Side-chain replacements in a nanobody against Bacillus subtilis YozC

The target, the uncharacterized protein YozC: MIHKNWLEKETIKKVKCVQTNAKKYIVNRVLTPGKEYEVKNETEEFLFVVDNTNKVGGYYKEYFEEM

The starting nanobody: EVQLVESGGGLVQPGGSLTLSCAASGSTSDIFVMAWYRQAPGKKRELVAGIVIDGLKDYADSVKGRFTISRDNAKNSVYLQMNSLRAEDTAVYYCAVDLLPGADNEHWGQGTLVTVSS

Folding the sequences together gives this model.
């Protein structure tokens, strides 16, 4: 998918995961509350971060807070 | 189970146009990325174009300015408008999707053949 190519992109910012159960999806398999993540891209509703699998995944912004 | 149905492939002359379509059904999750890949004989499968649910698009350099990707979120469908086709565009074109949550939830279609020949 297109987001896999973004692993090599320059990190835009870091964010902290603050919850894993929001927007009808539970993502505790791939994000951990309290952990920081590198953002590789961003859209209106999503952050694309290097998740716990070391791959870029797209996640609703509600799982995170800005640092 | 997610099912992807591609259509629109065929034989076309160089300089011609085709529109590929792919409809996704059976998904209980939002489809956050839809994409087209292609594989020519003896070559690796390559990304042609992708589109995120918010409308962010990306294209392979070889197709920029000639191909346009779009999606209809209400129909869970993705389209590829292919213009100014060349012989090197000959390939099997695959629809692929990735579901929310944004981990590896990829699903692939069976492919549709595009042949660009005189």
């Amino acid at each position: 998918m297109i987001h896999k190519n973004w692993l090599e992109k320059e990190t835009i910012k870091k964010v902290k995961c603050v919850q894993t159960n929001a927007k009808k999806y539970i993502v505790n398999r791939v994000l951990t509350p309290g952990k920081e993540y590198e953002v590789k891209n961003e859209t209106e509703e999503f952050l694309f971060v290097v998740d716990n699998t070391n791959k870029v995944g797209g996640y609703y912004k509600e799982y995170f807070e800005e640092m | 189970e997610v099912q992807l149905v591609e259509s629109g492939g065929g034989l076309v002359q160089p300089g011609g146009s085709l529109t590929l379509s792919c409809a996704a059904s059976g998904s209980t999750s939002d489809i956050f990325v839809m994409a087209w890949y292609r594989q020519a004989p003896g070559k690796k499968r390559e990304l042609v174009a992708g589109i995120v649910i918010d409308g962010l698009k990306d294209y392979a350099d070889s197709v920029k300015g000639r191909f346009t990707i779009s999606r209809d979120n209400a129909k869970n469908s993705v389209y590829l408008q292919m213009n100014s086709l060349r012989a090197e565009d000959t390939a099997v074109y695959y629809c692929a999707v990735d579901l929310l949550p944004g981990a590896d939830n990829e699903h692939w279609g069976q492919g549709t053949l595009v042949t660009v020949s005189s």

All structures and outcomes here were predicted by computer, not measured. Residues are numbered sequentially along each chain, without an antibody scheme.

The site included YozC's N-terminal Met1 and the helix from Ile2 to Trp6, a strand surface bearing Phe46, Phe48, Gly58 and Tyr60, and loops around Tyr25 and Thr43. The nanobody met it with its three binding loops, CDR1 to CDR3, and part of its framework. Each mutant was built on the running best, initially the starting design.

The first mutant was F32L/V52I. In CDR1, Phe32 lay against target Phe48 and Gly58, while Val52 in CDR2 touched Phe48. So edited, the nanobody was predicted to bind more strongly, and it became the running best. Both positions kept their partners, with Leu32 adding target Phe46 and Ile52 adding Ile2. Broader hydrophobic packing probably helped, though neither replacement could be credited alone.

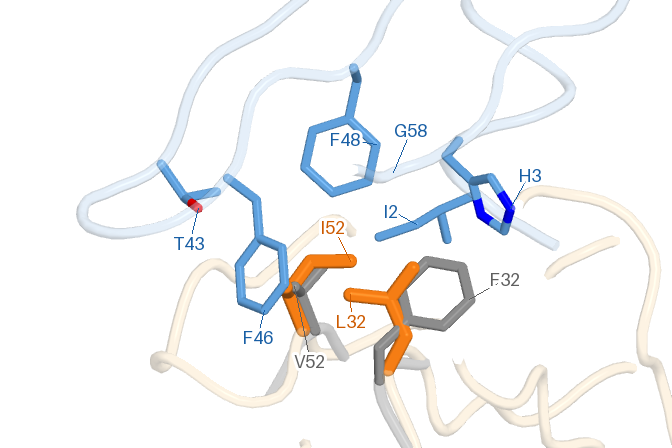
F32L/V52I near target Ile2, Phe46, Phe48 and Gly58, with old side chains gray, new ones orange and target residues blue. Here and below, any dashes link polar atoms that lie close in one sampled model; some don't hold up in repeat predictions, and the text doesn't count them.

D104W replaced a CDR3 aspartate that formed salt bridges with target Lys4 and Lys55. The mutant was predicted to stick about as well as the running best and was set aside. Trp104 rested on target Val30, so a nonpolar contact may have offset the lost charge pairs.

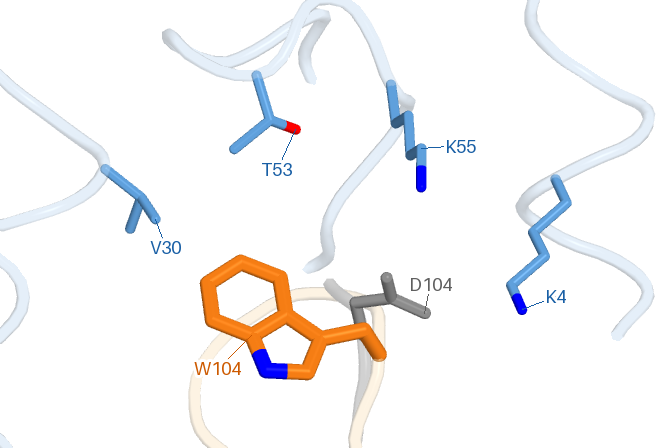
D104W with target Lys4, Val30 and Lys55.

E106D shortened a CDR3 glutamate that touched target Met1 and paired with Lys4. Predicted binding remained essentially unchanged, and Glu106 stayed. Asp106 made the same contacts, suggesting that either acid could reach.

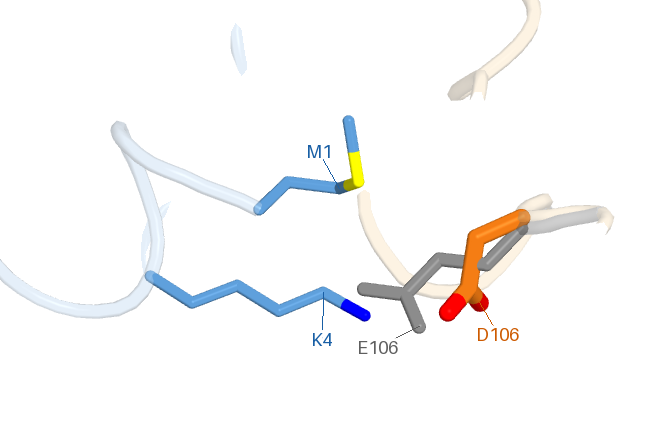
E106D beside target Met1 and Lys4.

A103S added a hydroxyl to a CDR3 alanine that only grazed target Asp51, Val56, Gly57 and Tyr59. The model left the interface about as strong as before, so Ala103 was retained. Ser103 hydrogen-bonded to Asp51, perhaps gaining no more than it cost to displace water.

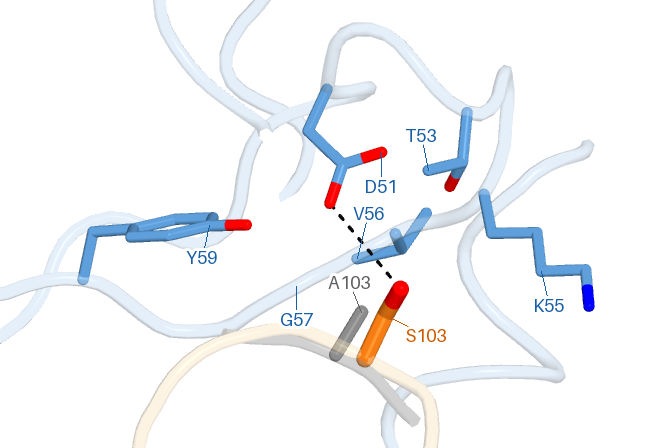
A103S near target Asp51, Val56, Gly57 and Tyr59.

L32K put a charge where the binder's leucine nestled against target Phe46, Phe48 and Gly58. In predicted binding it underperformed the running best. Of those partners Lys32 kept only Phe46, and nearby binder Asp30 lost its bonds to target Lys24 and Tyr25. The aromatic patch probably offered too little to compensate a partly buried charge.

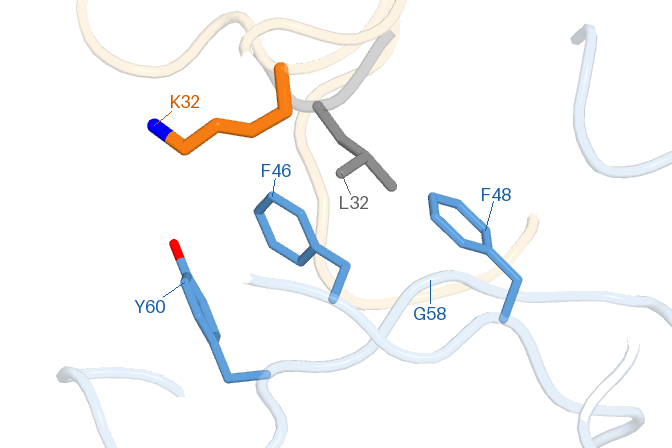
L32K with target Phe46, Phe48 and Gly58.

P101A removed a CDR3 proline ring that sat against target Tyr25 and Val27. With the running best as the baseline, it lowered predicted affinity. Ala101 merely brushed Val27, and the salt bridge from binder Asp30 to target Lys24 disappeared. The ring likely supplied both packing and loop stiffness.

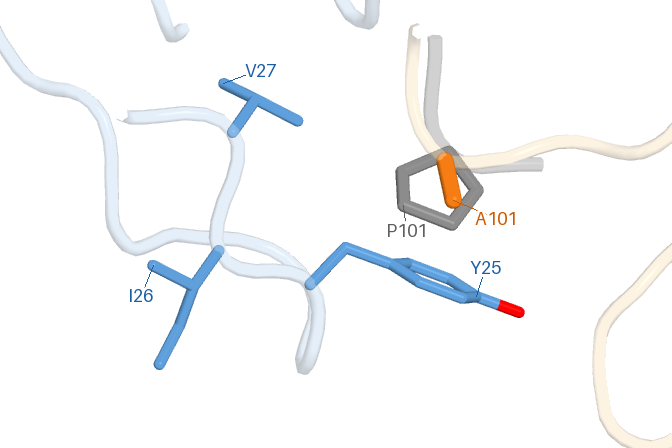
P101A beside target Tyr25, Ile26 and Val27.

L32W enlarged the binder side chain facing target Phe46, Phe48 and Gly58. With this replacement, the nanobody was expected to bind less strongly. Trp32 reached target His3 but gave up Phe46, while binder Ile52 came away from Phe48. The bulky indole may have crowded a space that leucine fitted well.

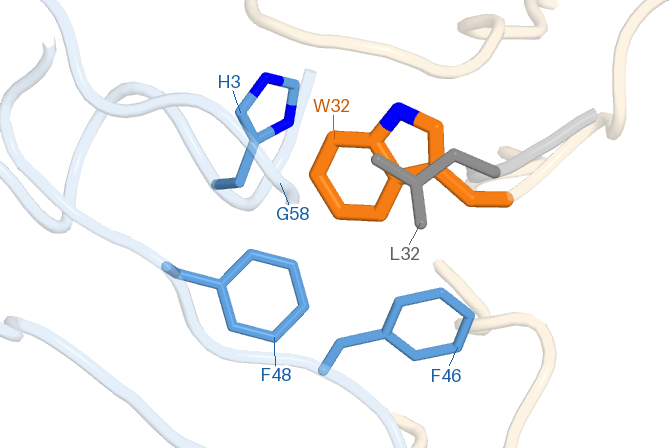
L32W among target His3, Phe46, Phe48 and Gly58.

D30M replaced the CDR1 aspartate that paired with target Lys24 and hydrogen-bonded to Tyr25 through both side chain and backbone. The binder bearing it was predicted to hold on worse than the running best. Met30 preserved only the backbone bond, which suggested that the carboxylate's interactions mattered.

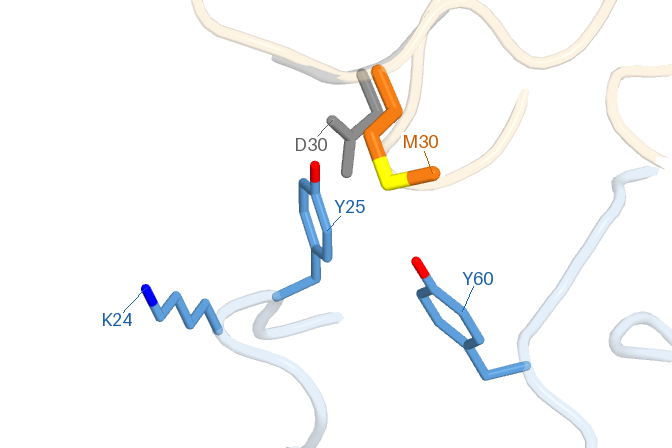
D30M with target Lys24, Tyr25 and Tyr60.

D30E/A35V/D54H lengthened that same aspartate and altered framework Ala35, which scarcely reached target Met1. It also replaced CDR2 Asp54, which touched target Phe46 and hydrogen-bonded to Thr43 and the backbone of Glu44 and Glu45, close to Glu45's negative charge. Relative to the running best, computed binding deteriorated. Glu30 bonded to target Tyr25 and Tyr60 but lost Lys24, and Val35 met Met1. His54 bonded to Glu45 but gave up the aspartate's hydrogen bonds, while binder Leu32 left target Phe46 and Gly58. Any of these losses could have contributed.

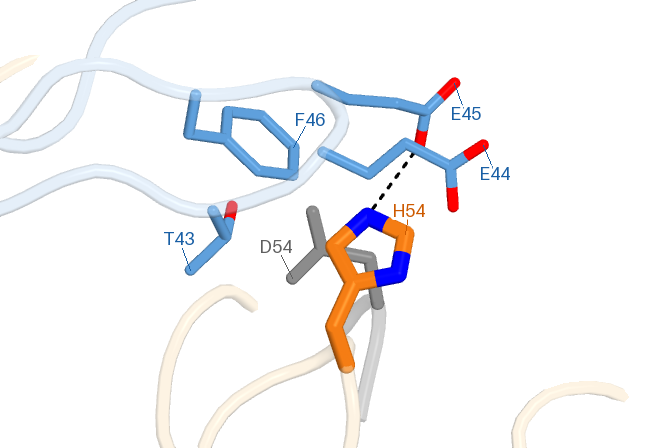
D54H beside target Thr43, Glu44, Glu45 and Phe46.

S29L/D30G/P101A changed three binder residues around target Tyr25: Ser29 skimmed it, Asp30 bonded to it and Lys24, and Pro101 leaned on it and Val27. The model indicated a weaker interface. Leu29 settled against Tyr25, but Gly30 kept only the backbone bond and Ala101 made little contact. The added packing apparently could not repay those losses.

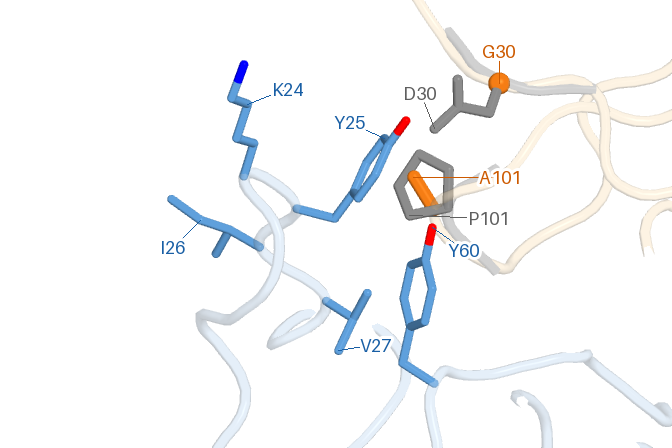
D30G/P101A near target Lys24, Tyr25 and Val27.

D98R reversed the charge of a CDR3 residue that touched target Met1 and hydrogen-bonded to His3. Its predicted binding fell short of the running best. Arg98 bonded to the backbone of target Met1 and Val56 but left His3, and binder Val33 and Tyr37 both lost Met1. The long side chain probably disturbed the seating of the target's N-terminus.

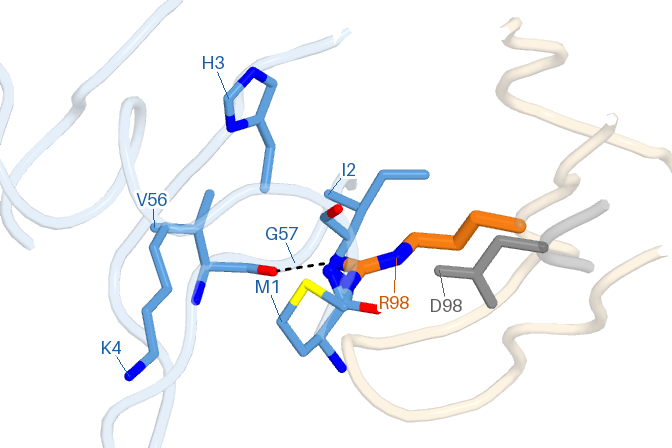
D98R with target Met1, Ile2, His3 and Val56.

D58E, still made on the F32L/V52I design, extended a CDR2 aspartate that hardly reached target Ile2 and Trp6. It raised predicted affinity slightly above that baseline and was carried forward. Glu58 lay against Ile2 and hydrogen-bonded to Trp6, so the extra methylene seemed to close a small gap.

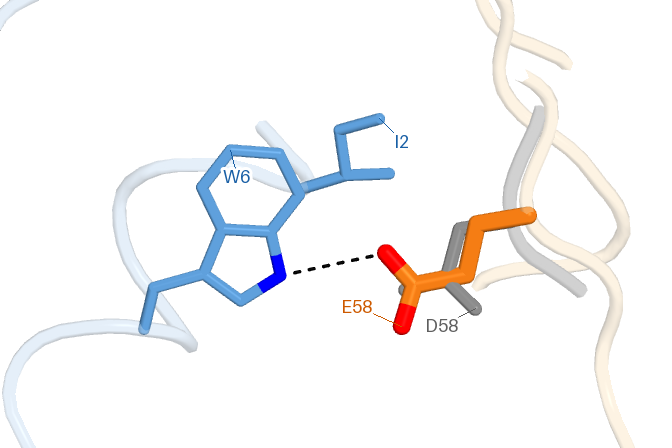
D58E beside target Ile2 and Trp6.

P101G removed the binder side chain resting on target Tyr25 and Val27. Edited this way, the nanobody was predicted to bind less strongly. Gly101 made only glancing contact with that loop. As with alanine, lost packing and a looser CDR3 were plausible causes.

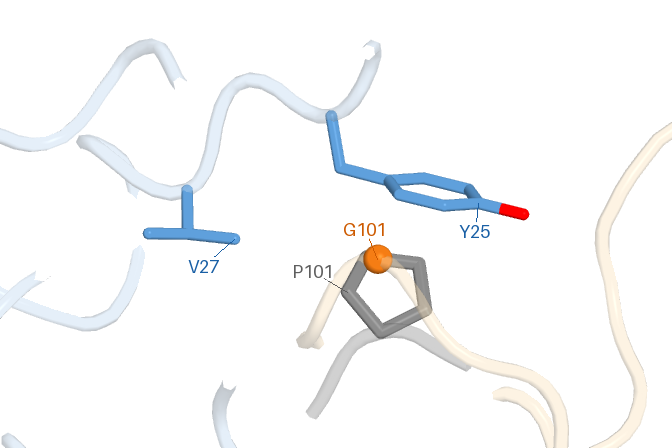
P101G with target Tyr25 and Val27.

I52V/I53R/D98S changed binder Ile52, which touched target Ile2 and Phe48; Ile53, which touched Phe46; and Asp98, which contacted Met1 and His3. This mutant was predicted to stick better than the running best and took its place. Val52 met target Thr43 and Phe48, Arg53 kept Phe46 while hydrogen-bonding to Tyr60, and Ser98 retained Met1 and the bond to His3. The new bond or less buried charge at position 98 may have helped, but no mutant separated these effects.

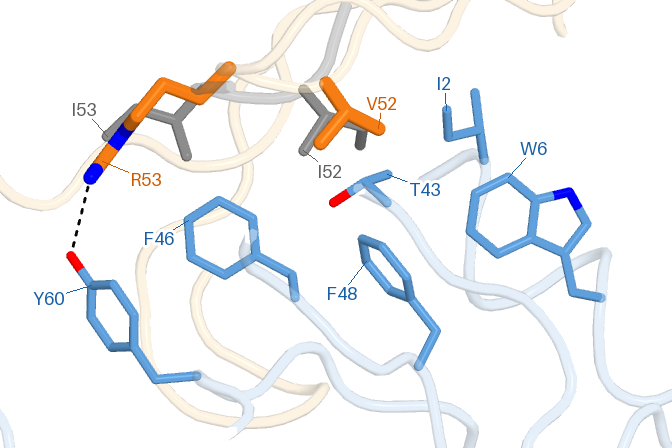
I52V/I53R among target Ile2, Thr43, Phe46, Phe48 and Tyr60.

G102S gave a side chain to a CDR3 glycine whose backbone bonded to that of target Gly58. Relative to the running best, modelled binding improved slightly, and the replacement was kept. Ser102 preserved the bond and contacted target Tyr59, while binder Ala103 shifted from target Lys55 to His3. The loop appeared to trade contacts for a small net gain.

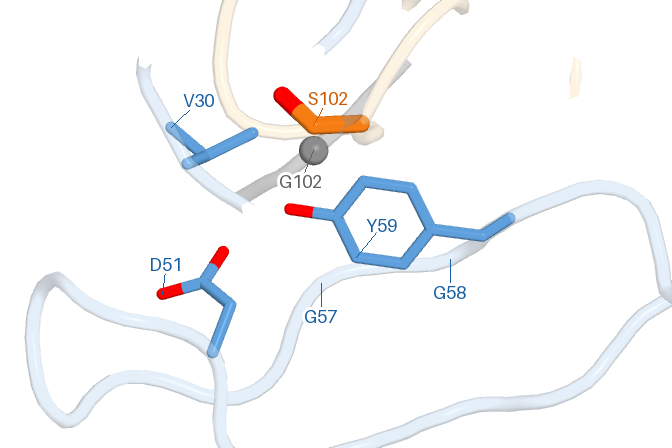
G102S near target Gly58 and Tyr59.

V52I/E58D/P101V altered binder Val52, lying on target Thr43 and Phe48; Glu58, bonded to Trp6; and Pro101, against Tyr25 and Val27. According to the model, it greatly weakened the interface. Ile52 and Asp58 both touched target Ile2, but the Trp6 bond vanished, Val101 kept only Tyr25, and binder Asp30 lost Lys24. Since Ile52 and Asp58 had both belonged to an earlier running best, losing the proline was the likeliest cause, although it was not isolated.

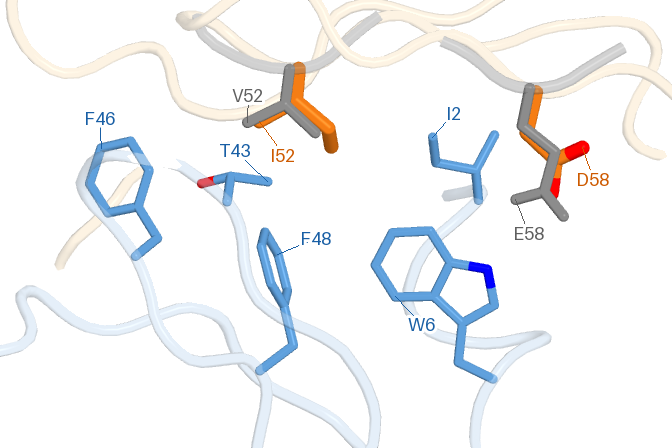
V52I/E58D with target Ile2, Trp6, Thr43 and Phe48.

The best design overall carried F32L/I53R/D58E/D98S/G102S, with position 52 back at valine. It was predicted to bind far better than the start, with a confidently modelled interface.

Its sequence: EVQLVESGGGLVQPGGSLTLSCAASGSTSDILVMAWYRQAPGKKRELVAGIVRDGLKEYADSVKGRFTISRDNAKNSVYLQMNSLRAEDTAVYYCAVSLLPSADNEHWGQGTLVTVSS

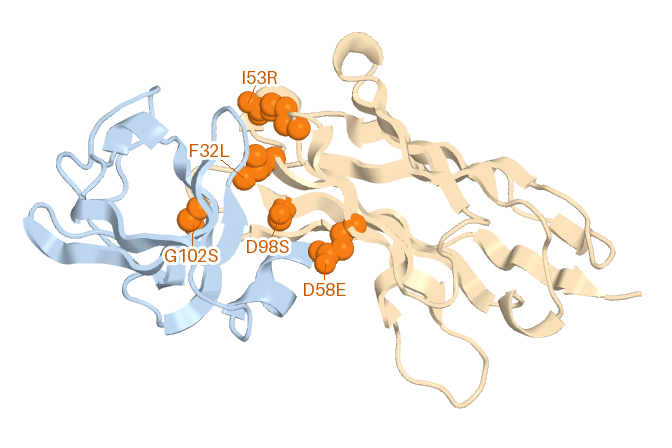
The final complex, with the target pale blue, the binder pale orange and side chains that differ from the start as orange spheres.

Against YozC, the predictions favored a medium-sized hydrophobic residue, leucine, at binder position 32, facing target Phe46 and Phe48. They also favored Asp30 for target Lys24 and Tyr25, and Pro101 for Tyr25 and Val27; every mutant that replaced either fared worse. Smaller gains came from Glu58, long enough to reach target Trp6, and Ser102 against Tyr59. Val52, Arg53 and Ser98 were supported only as a group. Binder Tyr37 on target Met1 and Leu100 among the target's aromatic rings were never varied, while positions 103, 104 and 106 tolerated the replacements tried without benefit. The predictions argued against lysine or tryptophan at position 32, arginine at 98, and giving up the aspartate at 30 or the proline at 101.